The target is an ASCH domain-containing protein from Planococcus.

Target sequence: MEHKMKLYEEPFRAIQSGKKTVEIRLHDPKRRKLKENDTIEFTKLPSEDEKLLVKITKLCTYPTFREMFEDIPAEKFGIVDNNIEKRVESIHTLYSPAREQEWGSLAIEIELLFP

Starting binder: QLTDEELVSLMLGAMQLASVDEDADEEEEEEEEQEGNTAAARRRRRIRRYRRLFYQHGKPALLRYLRRQQ

Predicted structure:
């Protein structure tokens, strides 16, 4: 099955270059439809003029983003920081603590499919 | 309480790491309407405003907007 999702430019470029192999999302109802071996078409924001196609190789759920960050090395997200407390504070600007508590977090391990 | 500069710094850091679908903003707006005008609700509204500027116009436009606020 093919899914369509959007990425900010930095994570888009990190996936495109192979630096980022794990995408991070809230485990909301839309993400609960994802299955291993499904494909995702990522569209780059804000211009929506570039796309990437990937295959889902692994799906991991966590009750919180902190638990995800403790389990998955920062490099797989395409970043180099080692301050998990600040990273949790940062991710909460995108996904509120209330929504994190309601749904949990999802790590999506991916493999680029060449055009 | 975080300043707007600190808040945006955290948000930009998160945007290197993760992305948000547009329907998440709608759900947060509904939650904030129920919470009233708390400091936390005002902060989330500012974050959504900055995310919308980025979503609509890109990172350079957001950074220009922030510089004009000073």
């Amino acid at each position: 099955m093919e899914h369509k999702m959007k990425l900010y430019e930095e994570p888009f470029r990190a996936i495109q270059s192979g630096k980022k192999t794990v995408e991070i999302r809230l485990h909301d109802p839309k993400r609960r439809k994802l299955k291993e071996n499904d494909t995702i078409e990522f569209t780059k924001l804000p211009s929506e003029d570039e796309k990437l196609l990937v295959k889902i190789t692994k799906l991991c759920t966590y009750p919180t983003f902190r638990e995800m960050f403790e389990d998955i090395p920062a490099e797989k997200f395409g970043i180099v920081d080692n301050n998990i407390e600040k990273r949790v504070e940062s991710i909460h600007t995108l996904y509120s603590p209330a929504r994190e508590q309601e749904w949990g977090s999802l790590a999506i391990e991916i493999e680029l499919l060449f055009p | 309480q975080l300043t707007d500069e600190e808040l945006v710094s955290l948000m930009l850091g998160a945007m290197q790491l993760a992305s948000v679908d547009e329907d998440a903003d709608e759900e947060e707006e509904e939650e904030e309407e129920q919470e009233g005008n708390t400091a936390a609700a005002r902060r989330r509204r500012r974050i959504r405003r900055y995310r919308r500027l980025f979503y609509q116009h890109g990172k350079p436009a957001l950074l220009r907007y922030l510089r004009r606020q000073q």

All structures and binding changes here are computed predictions, not measurements.

Q: What happens on mutating glutamate 27 to lysine and glutamate 28 to methionine in the binder's second helix?

A: Predicted binding hardly changes. Lys27 still touches target Arg99 but cannot keep the salt bridge, a loss perhaps offset by Met28 settling against target Leu94. Only improvements carry forward, so the starting binder remains the working design.

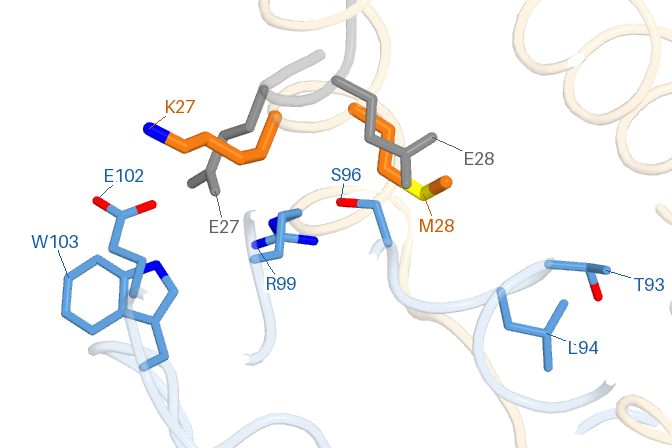
Glutamate 27 to lysine and glutamate 28 to methionine near target Leu94 and Arg99, with old side chains gray, new ones orange and target residues blue. Dashes in these pictures mark polar contacts in a single prediction; the discussion ignores those that don't recur across predictions.

Q: How about serine 19 to aspartate and aspartate 21 to glycine, in the binder's first loop?

A: This variant is predicted to weaken binding. Ser19's hydrogen bonds with target Tyr8 and Tyr95 disappear, as do Asp21's salt bridges to a basic target patch of Arg25, Lys30 and Arg31.

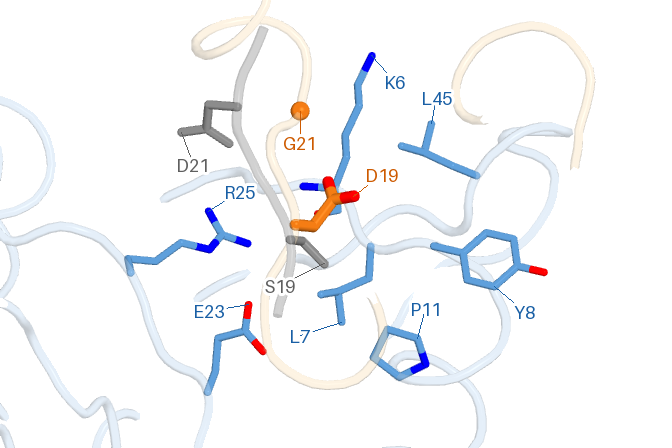
Serine 19 to aspartate and aspartate 21 to glycine, near target Tyr8 and Arg25.

Q: What follows from methionine 15 to alanine in the first helix and alanine 24 to glutamate in the second?

A: The pair is predicted to strengthen binding, and this variant becomes the working design. Ala15 keeps contact with target Tyr8 but gives up Leu94. Where Ala24 hardly reached the target, Glu24 forms a salt bridge with its Arg31 and hydrogen bonds with Tyr95 and Arg99, probably outweighing repulsion from target Asp28.

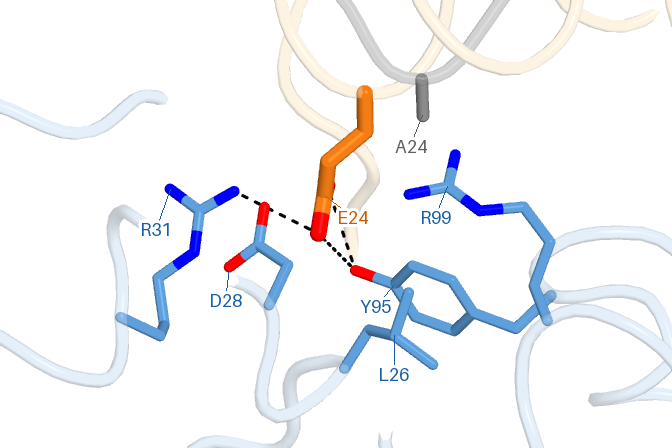
Alanine 24 to glutamate, near target Asp28, Arg31 and Tyr95.

Q: What about valine 20 to leucine in the first loop, with isoleucine 47 to glutamine in the third helix?

A: These mutations are expected to hurt. Residue 20 still meets target Tyr8, Leu94 and Tyr95, and residue 47 still meets target Thr93, so their contacts do not explain the decline.

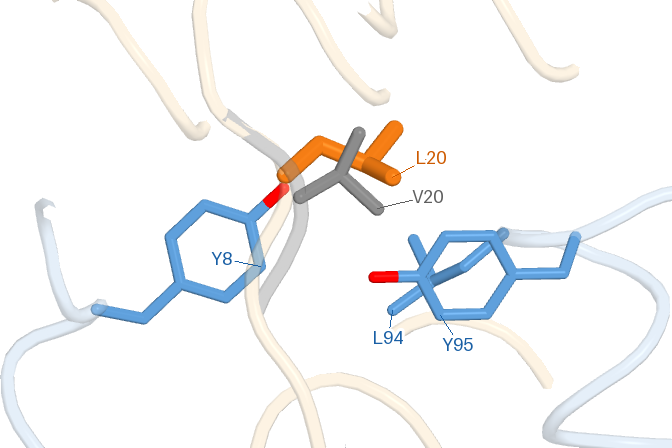
Valine 20 to leucine, beside target Tyr8, Leu94 and Tyr95.

Q: How does the binder fare with phenylalanine 54 to tryptophan in the third helix and glycine 58 to tyrosine in the following loop?

A: Binding is predicted to weaken sharply. Phe54 rested on target Tyr8, whereas the larger Trp54 finds no lasting partner, and Tyr58 only grazes target Glu9. The loop may also need glycine's flexibility.

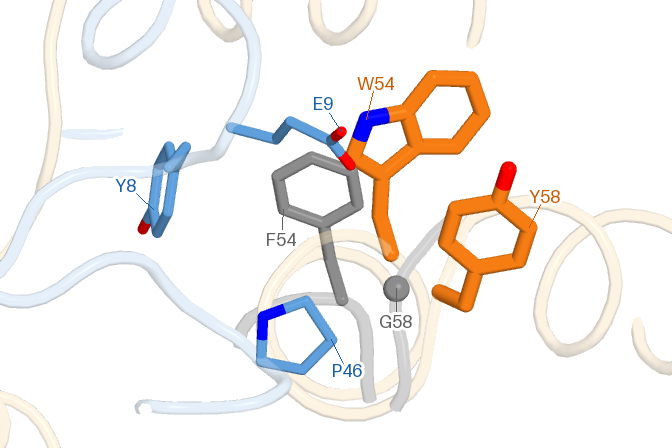
Phenylalanine 54 to tryptophan and glycine 58 to tyrosine, with target Tyr8, Glu9 and Pro46.

Q: And leucine 12 to methionine in the first helix, with glutamate 28 to lysine in the second?

A: They are predicted to diminish binding. Neither position has much contact before or after, so the cost may be indirect: binder Val20 and Glu24 lose hydrogen bonds to target Tyr8 and Tyr95, respectively.

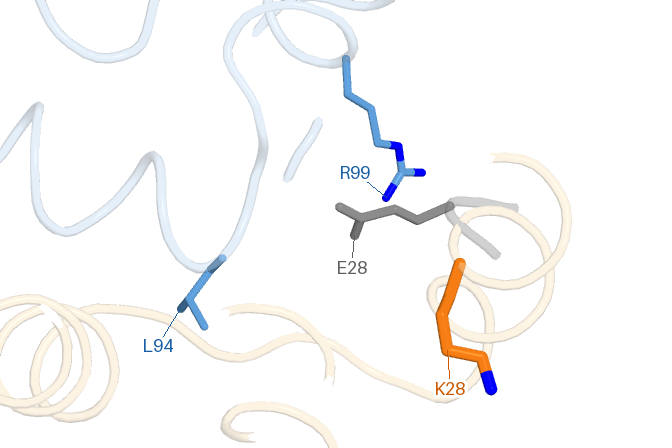
Glutamate 28 to lysine, with target Leu94 and Arg99.

Q: What comes of glutamine 56 to phenylalanine in the third helix, plus glycine 58 to tyrosine?

A: This is expected to hurt considerably. Residue 56 still only brushes target Pro46. Tyr58 leans on that proline, but binder Phe54 leaves target Tyr8. Both Tyr58 variants fare poorly, casting suspicion on that mutation without isolating it.

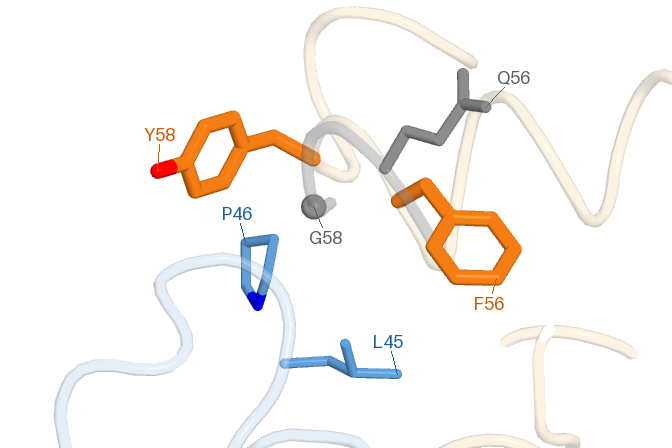
Glutamine 56 to phenylalanine and glycine 58 to tyrosine, near target Leu45 and Pro46.

Q: What do aspartate 23 to glycine in the second helix and arginine 51 to glutamine in the third do?

A: Together they are predicted to weaken binding. Gln51 preserves arginine's contacts with target Thr93 and Leu94. Gly23, however, forfeits a salt bridge to target Lys30 and may loosen its helix.

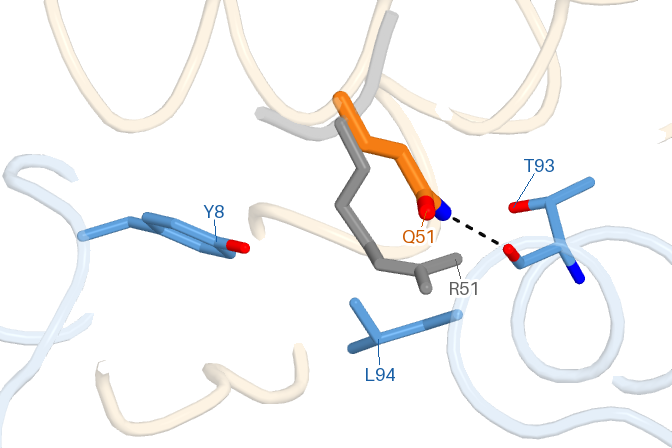
Arginine 51 to glutamine, beside target Thr93 and Leu94.

Q: How about leucine 17 to aspartate in the first helix, with glutamate 27 to serine in the second?

A: Binding is expected to stay about level. Asp17 loses leucine's contacts with target Ile24 and Phe69 but gains a salt bridge to Arg87. Ser27 sheds both a bridge to target Arg99 and a like-charge encounter with Asp28. These trades may cancel.

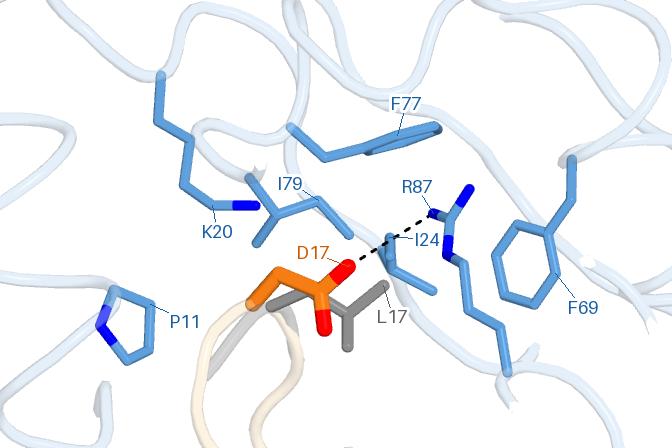
Leucine 17 to aspartate, among target Ile24, Phe69, Phe77 and Arg87.

Q: What if the first helix takes methionine 11 to isoleucine and glutamine 16 to serine?

A: Predicted binding diminishes. Ile11 and Ser16 make firmer contact than their predecessors with target Thr93 and Glu10, respectively. Losses elsewhere, including binder Val20's hydrogen bond to target Tyr8, may matter more, though the contacts give no clear explanation.

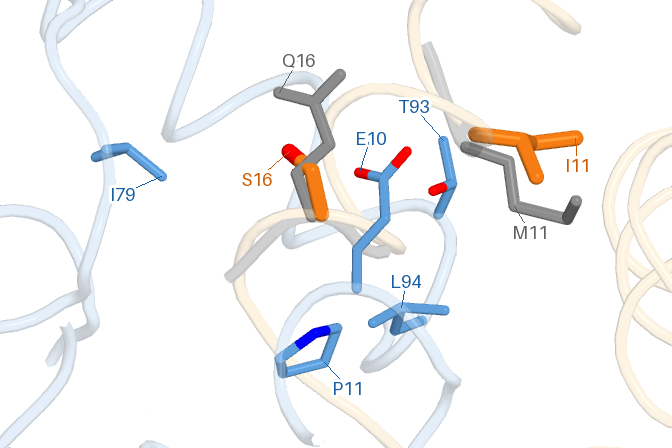
Methionine 11 to isoleucine and glutamine 16 to serine, near target Thr93 and Glu10.

Q: What results from returning alanine 15 to methionine alongside valine 20 to threonine?

A: The variant is expected neither to help nor to hurt. Met15 touches target Tyr8 as alanine did. Thr20, branched and sized like valine, still lies against target Leu94 and Tyr95 and hydrogen-bonds to Tyr8, which may explain the tolerance.

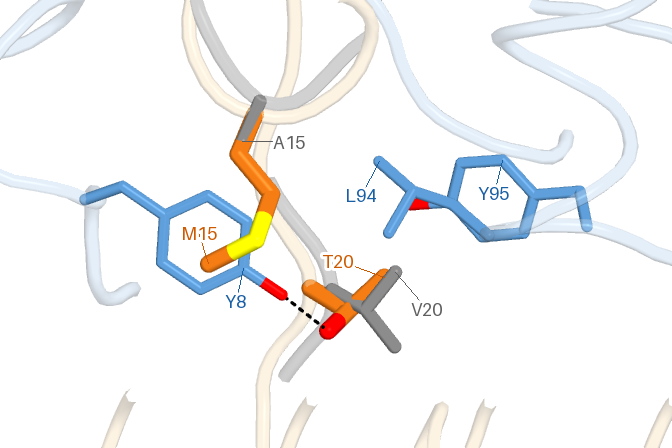
Alanine 15 to methionine and valine 20 to threonine, beside target Tyr8, Leu94 and Tyr95.

Q: And leucine 12 to valine in the first helix, with glutamate 22 to aspartate in the second?

A: Weaker binding is predicted. Residue 12 remains off the interface, and Asp22 keeps the salt bridge to target Lys6. The shorter acid might tug on its neighbours, since binder Val20 and Glu24 each lose a backbone hydrogen bond.

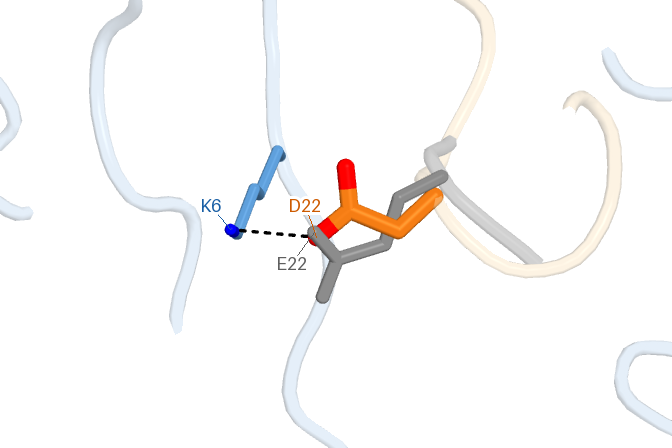
Glutamate 22 to aspartate, beside target Lys6.

Q: What is the effect of leucine 10 to lysine in the first helix and alanine 18 to phenylalanine in the adjoining loop?

A: The pair is predicted to diminish binding greatly. Leu10 nestled against target Lys86, Glu89, Ser90 and Thr93, a helix that charged Lys10 merely skims. Phe18 reaches beyond target Ile24 to Phe69, Ile79, Arg87 and Ile91, but may crowd binder Leu17, which loses target Lys20 and Ile24.

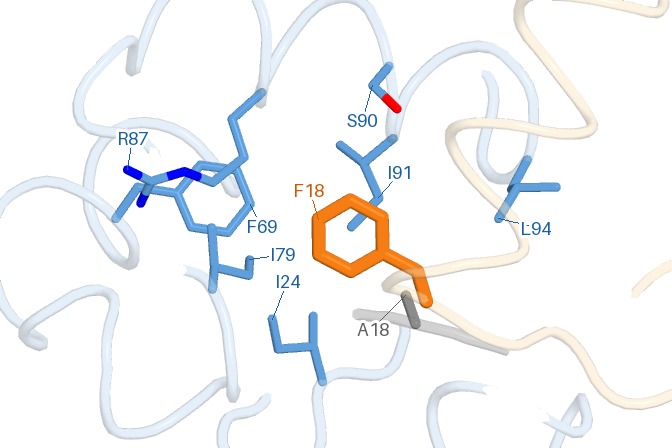
Alanine 18 to phenylalanine, among target Ile24, Phe69, Ile79 and Ile91.

Q: What about glutamate 22 to leucine and glutamate 31 to lysine, both in the second helix?

A: This is expected to hurt, plausibly through poorer charge matching. Leu22 cannot keep the salt bridge to target Lys6, while residue 31 exchanges one like-charged neighbour on the target, Glu102, for another, Arg99.

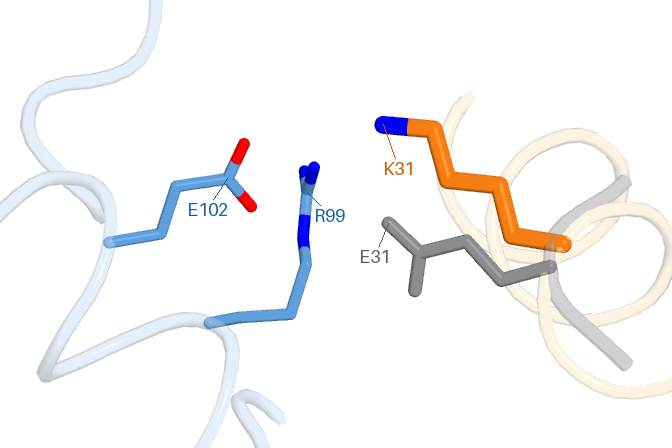
Glutamate 31 to lysine, near target Arg99 and Glu102.

Q: How do serine 19 to asparagine and glutamate 28 to aspartate fare?

A: They are predicted to weaken binding substantially. Asn19 hydrogen-bonds to the target backbone at Lys6 instead of Tyr8 and loses contact with Leu7. Binder residue 28 had little contact to lose, suggesting that the loop's fit depends on the small serine.

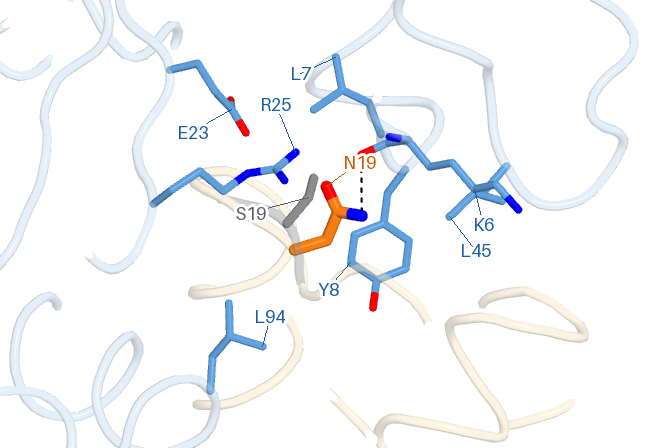
Serine 19 to asparagine, beside target Lys6, Leu7 and Tyr8.

Q: What happens with glutamine 16 to histidine and phenylalanine 54 to serine?

A: Binding is predicted to diminish steeply. His16 makes firmer contact with target Glu10, but little Ser54 loses target Tyr8. Binder Tyr55 now touches that ring, apparently without making up for the phenylalanine.

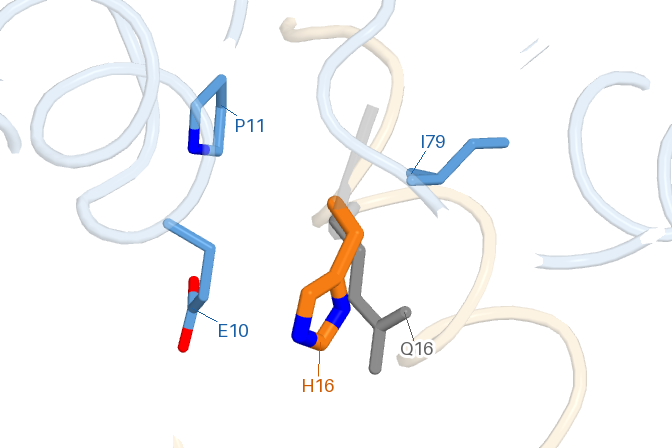
Glutamine 16 to histidine, near target Glu10, Pro11 and Ile79.

Q: And leucine 17 to phenylalanine in the first helix, with tyrosine 55 to arginine in the third?

A: This variant is predicted to boost binding and becomes the working design. Phe17 retains target Lys20, Ile24, Phe69, Ile79 and Arg87, though not Phe77, and Arg55 touches target Leu45 as tyrosine did. Phenylalanine may fill its largely hydrophobic pocket better, but the contacts do not show which mutation helps.

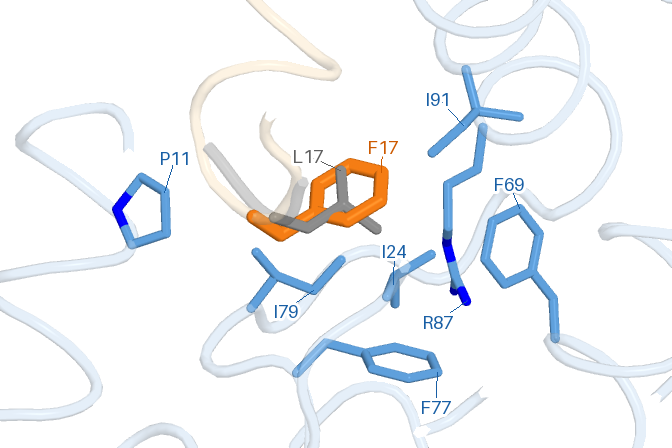
Leucine 17 to phenylalanine, among target Ile24, Phe69, Ile79 and Arg87.

Q: What follows from leucine 10 to aspartate and methionine 11 to histidine in the first helix?

A: They are expected to hurt badly. Neither new residue holds onto the target. Met11 was only marginally involved, so losing Leu10's nonpolar contact around target Ser90 seems the likelier cause.

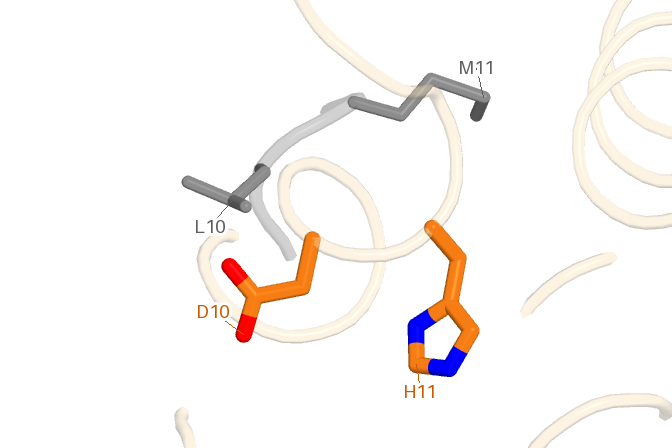
Leucine 10 to aspartate and methionine 11 to histidine, with the old binder overlaid on the new pose and no target residue near enough to draw.

Q: What comes of reverting alanine 15 to methionine and glutamate 24 to alanine?

A: The reversal is predicted to weaken binding. Met15 regains target Leu94, but Ala24 loses the links to target Arg31 and Tyr95. Since Met15 was tolerated alongside Thr20, Glu24 probably matters more, although it never changes alone.

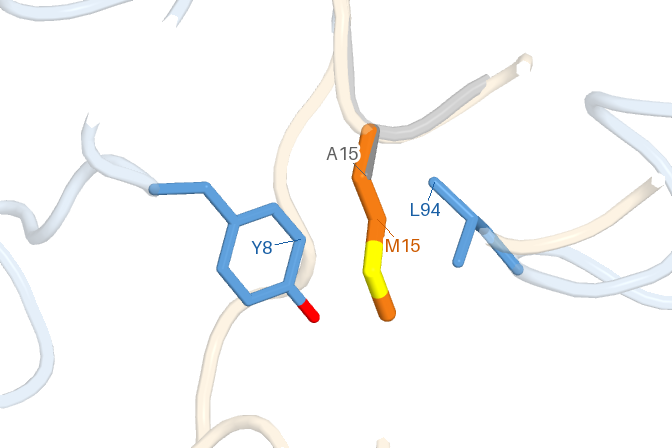
Alanine 15 to methionine, beside target Tyr8 and Leu94.

The best design carries methionine 15 to alanine, leucine 17 to phenylalanine, alanine 24 to glutamate and tyrosine 55 to arginine. It is predicted to bind far better than the start, with a confidently modelled interface.

Final binder: QLTDEELVSLMLGAAQFASVDEDEDEEEEEEEEQEGNTAAARRRRRIRRYRRLFRQHGKPALLRYLRRQQ

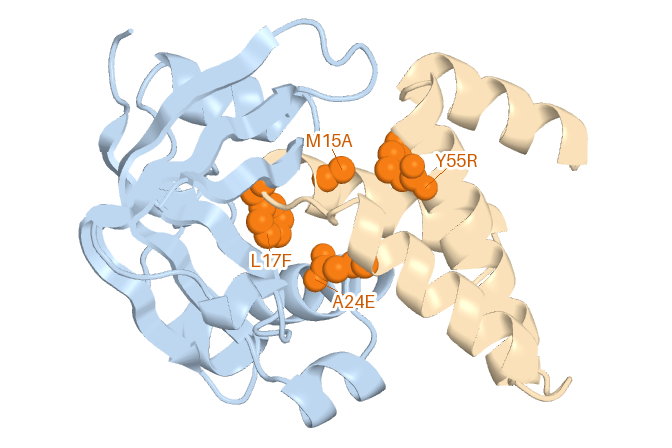
The final complex, with the target pale blue, the binder pale orange and side chains that differ from the start as orange spheres.

For this target, the predictions favor three hydrophobic anchors on the binder: Leu10 against the helix around target Ser90, Phe17 in the pocket of target Ile24, Phe69 and Ile79, and Phe54 on target Tyr8. In the binder's first loop, they favor a small hydrogen-bonding serine at 19 and a compact branched residue at 20. Acids at binder positions 21 to 24 complement the target's Lys6, Arg25, Lys30 and Arg31, while position 27 appears more forgiving.

Because mutations come in pairs, individual roles remain inferences. Still, the predictions argue against putting a charge at binder position 10, adding bulk at 18 or 58, replacing Ser19 or Phe54, or stripping acids from positions 21 to 24.